Reading the interface of a minibinder against a DUF2487 protein

The target is a DUF2487 domain-containing protein from Planococcaceae: MFYTGRDSAQFLAQTDYIDTAIVPLIPVQLTKETMQNGASQADYILSLANALENQFKGRVVAFPSFSYVFGQSKEQLLLDWKTAFAASPFKHILFLTGDAEWNQLDPSVFWTATIPLDSMEPKMRGKILEDQVRQLIPRIAETWNSQS

The starting binder is a helical miniprotein of 88 residues: SSEEDDEIKRKRMEEIFEKAEKILLKLLKKGLIDENDMENTLRAIRSVLKYLVEEGEDLEEDVELGRKAVKIILQRLIRAAERKKAKQ

Computed backbone of the complex, before any changes:
């Protein structure tokens, strides 16, 4: 399911089962020299978030991406998100990112290297995404098995 | 493609992977990345190179695409490490 007005009635009716939020964290890069690379990274993280939602249908709600610029305090942003999340019916939050500056700030941060899928054929993109989802499954399962 | 072309492609992809591994080891020894960063990055690189061998149709195009993709993956990690260091 997705964080939409249409899906919200369904996932709010089943919070014992649909208990996990995925929030993509995406830096926007706005100079002429960096914008293409920033957009390519965004494409990858959004594609991966969609693939994870599809893999875990019936448990996961994929949220809109959180877009930010470099220079903002990631510790404060994370604190604000976790404070708001604590008031929600979700038991788990997964922050999905290609920006290694988030790495190790909290166990809920799932960093991954970003693959330039926008330069690849659609069939190859699908296979690479499937493989990357398979590699994330054990980490996500650990979150579900441990109390955070 | 022939069995010989497929073997050449695998060898070319192994060379790309080994070069990437050496770069990541240097970053690890400098403390710019940790072991989890290196493992996750190598898994992403392996996935790209694997599917270029399995699904690609042109030896030289696939090798060049693999080299460029790996360069981009590594540059993104290096730039992130540089931003972390500049904040300290």
């Amino acid at each position: 399911m997705f964080y939409t007005g249409r899906d919200s009635a369904q996932f709010l009716a089943q919070t014992d089962y649909i208990d996990t939020a995925i929030v993509p964290l995406i830096p926007v890069q706005l100079t002429k020299e960096t914008m293409q690379n920033g957009a390519s990274q965004a494409d990858y993280i959004l594609s991966l978030a969609n693939a994870l939602e599809n893999q875990f249908k019936g448990r996961v709600v994929a949220f809109p991406s959180f877009s930010y610029v470099f220079g903002q305090s990631k510790e404060q942003l994370l604190l604000d998100w976790k404070t708001a999340f604590a008031a929600s019916p979700f038991k788990h939050i997964l922050f999905l990112t290609g920006d290694a500056e988030w790495n190790q700030l909290d166990p809920s941060v799932f960093w991954t290297a970003t693959i330039p899928l926008d330069s690849m054929e659609p069939k190859m993109r699908g296979k690479i995404l499937e493989d990357q989802v398979r590699q994330l499954i054990p980490r996500i399962a650990e979150t579900w098995n441990s109390q955070s | 493609s022939s069995e010989e072309d497929d073997e050449i492609k695998r060898k070319r992809m192994e060379e790309i992977f080994e070069k990437a591994e050496k770069i990541l080891l240097k970053l690890l020894k400098k403390g710019l990345i940790d072991e989890n960063d290196m493992e996750n990055t190598l898994r992403a690189i392996r996935s790209v190179l694997k599917y270029l061998v399995e699904e690609g149709e042109d030896l030289e195009e696939d090798v060049e695409l693999g080299r460029k993709a790996v360069k981009i993956i590594l540059q993104r990690l290096i730039r992130a490490a540089e931003r972390k260091k500049a904040k300290q």

The site combines a hydrophobic stretch of the target, including W111, I115 and P116, with a helix bearing M124, K127, I128 and D131. The binder's second helix runs across both, while its third covers the hydrophobic stretch and reaches target F70, A100 and E101. All structures and binding outcomes here are computed, not measured. Each step mutates the best design so far, called the parent, and every mutation belongs to the binder.

How does a variant with R43A, E55D and R76H stack up against the parent? It falls behind in predicted binding and is dropped. Alanine gives up the contact with target Q135. The shorter aspartate trades a salt bridge to target K123 for one to R134, but approaches the like-charged D131. Histidine keeps only target N37 among the arginine's hydrogen-bond partners. The whole binder also docks differently, so no single mutation can be blamed.

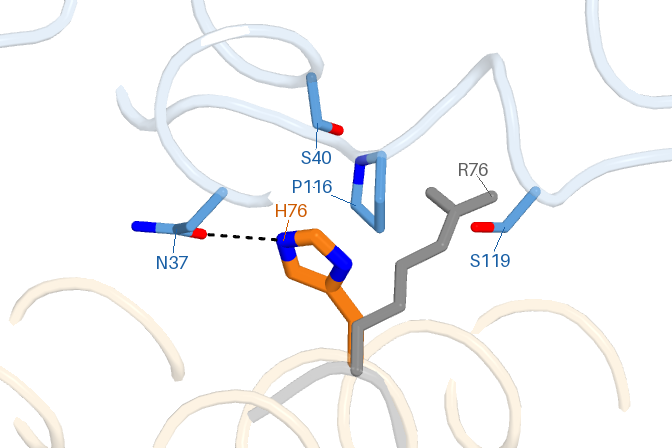
R76H near target N37, S40, P116 and S119, with the old binder laid onto the new pose, the old side chain gray, the new orange and target residues blue. Dashes in these pictures mark polar contacts in a single prediction; the description keeps to bonds found in a majority of the models.

How does binding shift, if at all, with A44G? The prediction hardly moves, and the parent stays. The alanine methyl rests against target I115, which glycine only grazes. Nearby, the binder gains hydrogen bonds to target Q132 and Q135 while its Y51 loses some packing, so gains and losses may cancel.

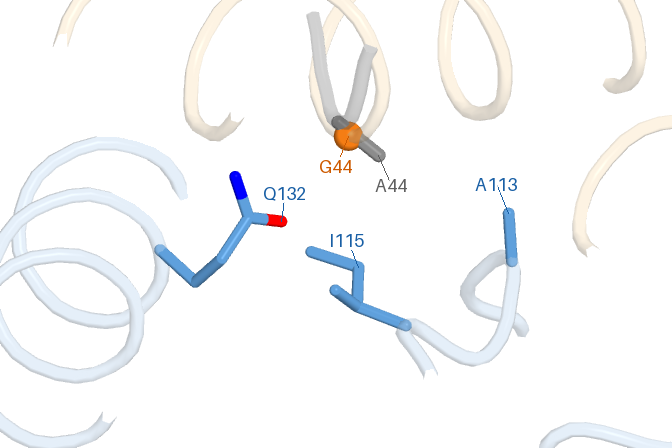
A44G beside target A113, I115 and Q132.

Suppose R76N were present: would this be a poorer binder? No, it is predicted to be about as good, and the parent is retained. Arginine, on the third helix, hydrogen bonds to target N37, S40 and T114. Asparagine bonds to target N37, Q41 and T114, which suggests that neither length nor positive charge is essential here.

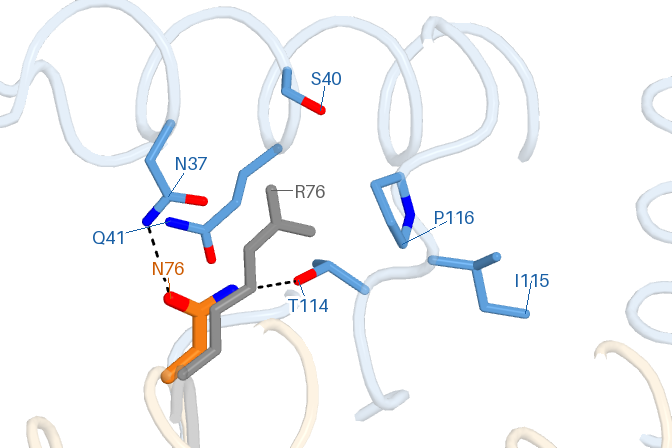
R76N among target N37, S40, Q41 and T114.

With D34Y, Y51L and I73F, does the binder hold more tightly or more loosely? Much more loosely, by prediction, and the set is discarded. Tyrosine at loop position 34 replaces a hydrogen bond to target Q104 with packing. Leucine stays against the target helix but loses D131 and R134, while phenylalanine spreads along target A113 through P116. Lost polar contacts or awkward bulk could each contribute.

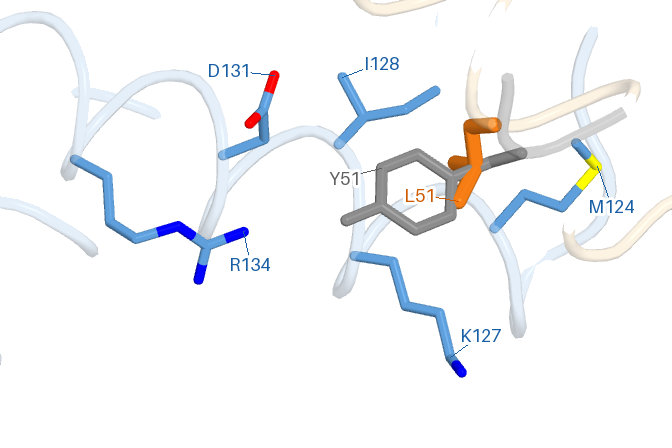
Y51L against target M124, K127, I128, D131 and R134.

Do E55T, R79E and R83E strengthen binding? No, modelled binding becomes far weaker, and none is kept. Threonine forfeits the salt bridges to target K123 and K127. Position 83 still touches target F70, but its salt bridge to E101 becomes a meeting of two negative charges. Position 79 merely brushes target N37. Poorer charge matching at both ends of the interface is a plausible cause.

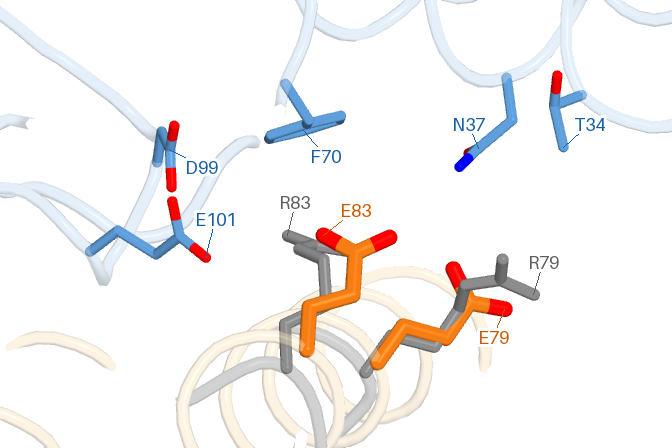
R83E and R79E with target T34, N37, F70, D99 and E101.

Where does S47I stand relative to the parent? Far behind it in predicted binding, so serine stays. This residue on the second helix hydrogen bonds to target D131. Isoleucine instead presses against target I128, D131 and Q132, and binder D34 loses its bond to target Q104. A branched, greasy group probably fits badly among polar neighbors whose hydrogen bonding it cannot satisfy.

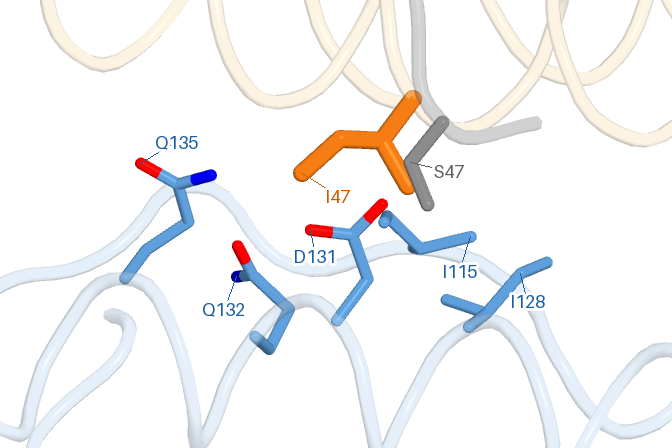
S47I amid target I128, D131, Q132 and Q135.

Which way does binding move with I72V, I73T and L77I? It moves downward in the prediction, leaving the parent in place. Positions 72 and 77 keep their target partners, P116 and W111. Threonine at 73 exchanges packing against target I115 and P116 for a hydrogen bond to the T114 backbone. That loss of hydrophobic cover is the likeliest cost, though this step does not isolate it.

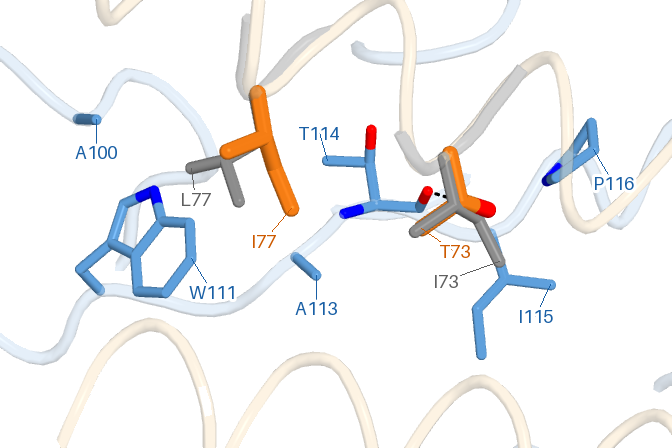
I73T and L77I near target W111, T114, I115 and P116.

Imagine A80G in the third helix: would binding suffer? No, it is predicted to improve, and this variant becomes the parent. Alanine sits against target A100, whereas glycine scarcely meets it, and binder D37 now also lies against target W111. Glycine usually costs helix stability, but removing the methyl may let the surfaces settle together more comfortably.

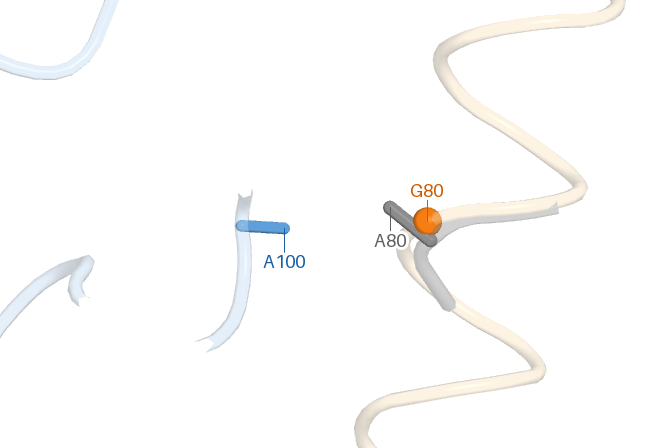
A80G opposite target A100.

Does R76I make the grip tighter or looser? Neither: computed binding is about the same, and arginine remains. Isoleucine gives up the hydrogen bonds to target N37, S40 and T114 and simply leans on Q41 and T114. Elsewhere, binder Y51 gains a bond to target D131. The arginine's network may be worth less than it looks, since polar groups must shed water to form it.

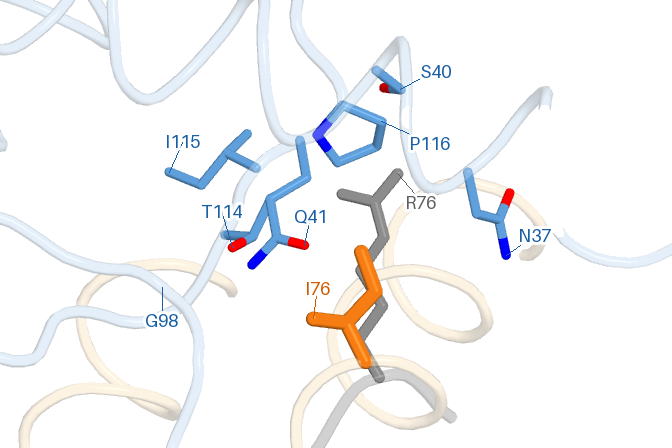
R76I with target N37, S40, Q41 and T114.

Is binding strengthened by N36D, E55D and I72T? No, it is predicted to stay about level, so the parent is unchanged. Position 36 has no lasting partner before or after. The acid at 55 switches its salt bridge from target K123 to K127, and threonine at 72 still meets target P116. Either target lysine seems an acceptable partner.

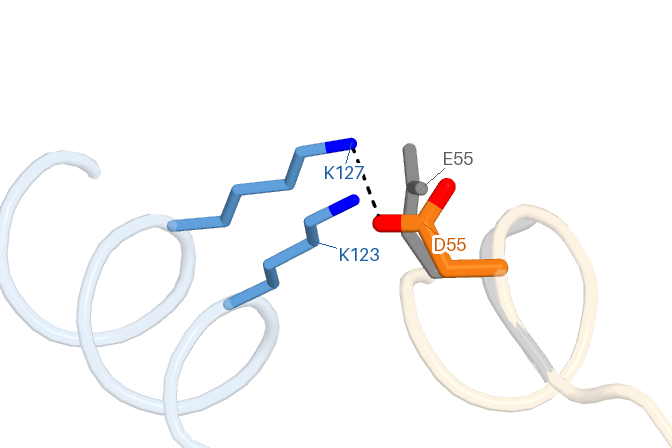
E55D near target K123 and K127.

How does the combination A44Q, Y51F and R76K compare with the parent? It trails far behind in predicted binding and is set aside. In the parent, A44 touches target I115, Y51 lies along the target helix, and R76 bonds to target N37, S40 and T114. The variant cannot be placed reliably, so its contacts explain nothing. Crowding by glutamine at 44 is only a guess.

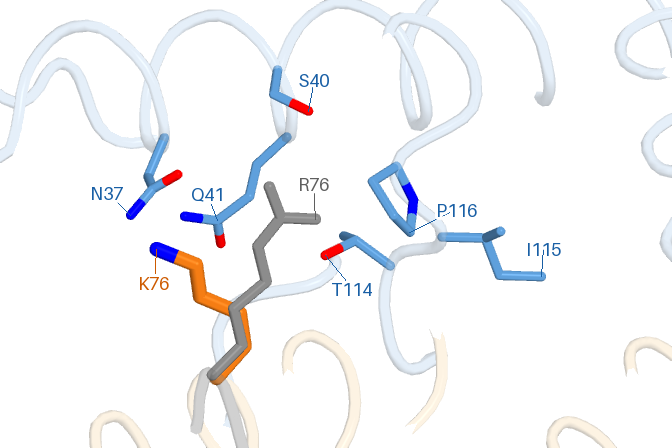
R76K with target N37, S40, Q41 and T114.

Do D37E, I72V and R83K shift binding either way? There is no real predicted shift, and the set is not adopted. Glutamate preserves the hydrogen bond to target N103 and the contact with W111, and valine still meets target P116. Lysine loses target E101 but keeps F70. These conservative exchanges leave most of the chemistry intact.

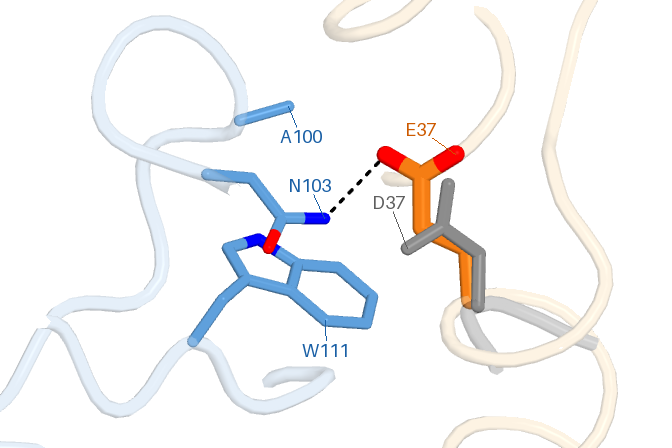
D37E beside target A100, N103 and W111.

If we introduce R83H, is the result a poorer binder? Yes, the prediction is poorer, and arginine stays. It reaches target F70 and E101, whereas histidine makes no consistent contact. Since lysine still reaches F70 in the previous step, a long, positively charged side chain appears to suit this edge of the site.

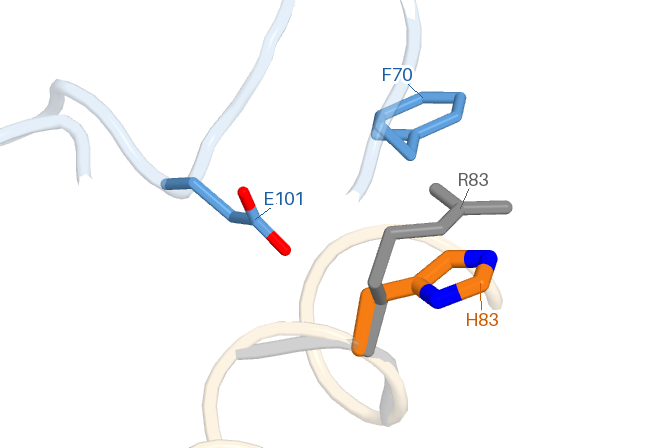
R83H with target F70 and E101.

Would S2T, D37E and A69V together bind more tightly or more loosely than the parent? More tightly, by prediction, and all three pass into the new parent. Position 2 has no stable target contact. Glutamate at 37 keeps its interactions with target N103 and W111 and adds packing against N103. Valine at 69 extends from target P116 to M120. Binder S47 also gains hydrogen bonds to target Q132 and Q135, although binder V48 and Y51 lose some packing. Valine is a tempting explanation, because D37E appears earlier in a neutral set, but neither is tested alone.

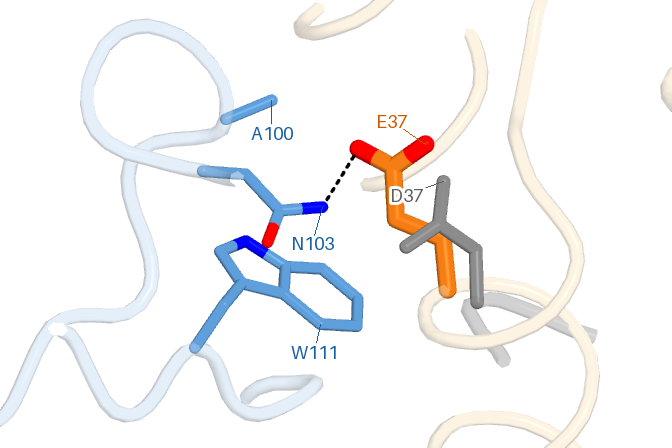
D37E with target A100, N103 and W111.

Does V48A strengthen the interaction? No, expected binding is much the same, and valine is retained. Valine touches target I128, while alanine only skims I115, M120 and I128. Binder Y51 picks up packing against target I128 and D131, perhaps making up for the smaller side chain.

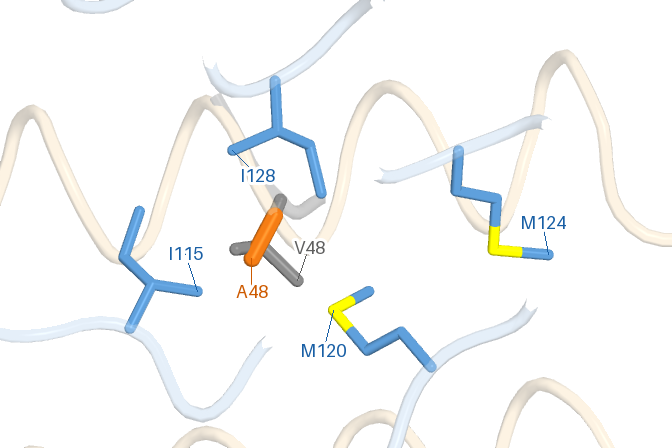
V48A among target I115, M120, M124 and I128.

How does Y51S measure up to the parent? It lands far behind in modelled binding and is not kept. The tyrosine lies across target M124 and K127. With serine, the binder takes a different pose, and position 51 meets target D131, Q132 and Q135 instead. The large ring probably helps hold the second helix in register.

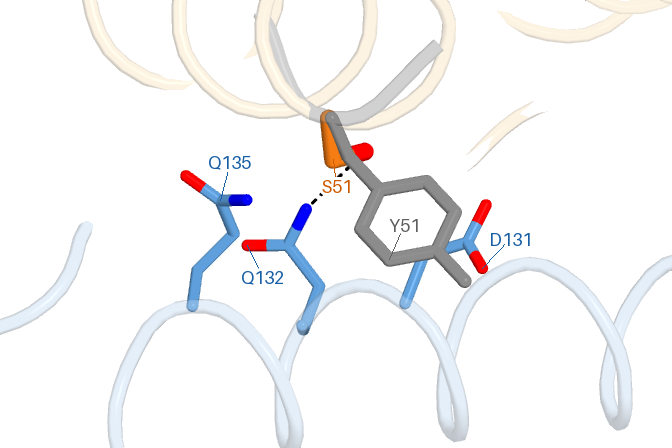
Y51S near target D131, Q132 and Q135, with the old binder laid onto the new pose.

What happens to binding with E37H, I73F and R76I? The prediction shifts sharply downward, and the parent stands. Histidine keeps target N103 and W111 and adds A100, while isoleucine at 76 touches only target Q41. Phenylalanine leaves target P116 for A113 and T114 while keeping I115, and binder V69 loses target M120. R76I alone is neutral in an earlier parent, and I73F features in another large loss, so suspicion falls on the ring at 73, without proof.

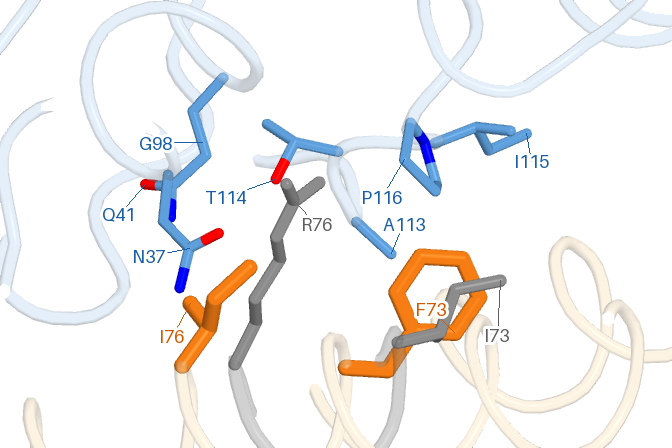
R76I and I73F near target Q41, A113, T114, I115 and P116.

Suppose this parent carried R76I alone: would it bind less well? No, it is predicted to bind about as well, and arginine is kept. Again, packing against target Q41 and T114 replaces the hydrogen bonds. Binder Y51 gains contacts with target I128 and D131, while binder E55 loses its bridge to target K123. The preceding loss therefore seems to require E37H or I73F, alone or in combination with the other mutations.

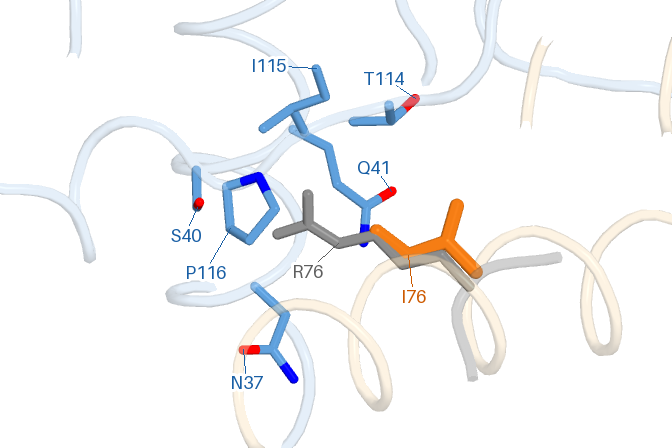
R76I beside target N37, S40, Q41 and T114.

The best design carries S2T, D37E, A69V and A80G. It is predicted to bind far better than the start, with a confidently modelled interface: STEEDDEIKRKRMEEIFEKAEKILLKLLKKGLIDENEMENTLRAIRSVLKYLVEEGEDLEEDVELGRKVVKIILQRLIRGAERKKAKQ

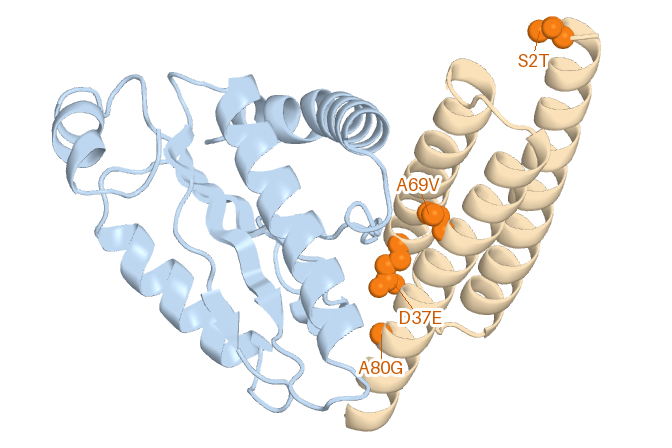
The final complex, with the target pale blue, the binder pale orange and side chains that differ from the start as orange spheres.

What, then, does this target want from a binder? Along the binder's second helix, the predictions favor a small hydrogen-bonding residue at 47, facing target D131, Q132 and Q135, and a large one such as tyrosine at 51, over target M124 and K127. Single mutations at these positions cause large predicted losses. An acid at 55 suits the target's lysines, and one at 37 suits target N103 and W111, though that evidence comes from combined mutations.

Along the third helix, they favor glycine at 80, opposite target A100, and a long, positive side chain at 83 that reaches target F70. With less certainty, they favor valine at 69 and isoleucine at 73 to cover target I115, P116 and M120. Binder positions 44 and 48 tolerate trimming, and 76 accepts arginine, asparagine or isoleucine, despite its elaborate contacts.

The predictions argue against hydrophobic bulk at binder position 47, a small residue at 51 and histidine at 83. More tentatively, they disfavor an aromatic or polar residue at 73 and a negative charge beside target E101.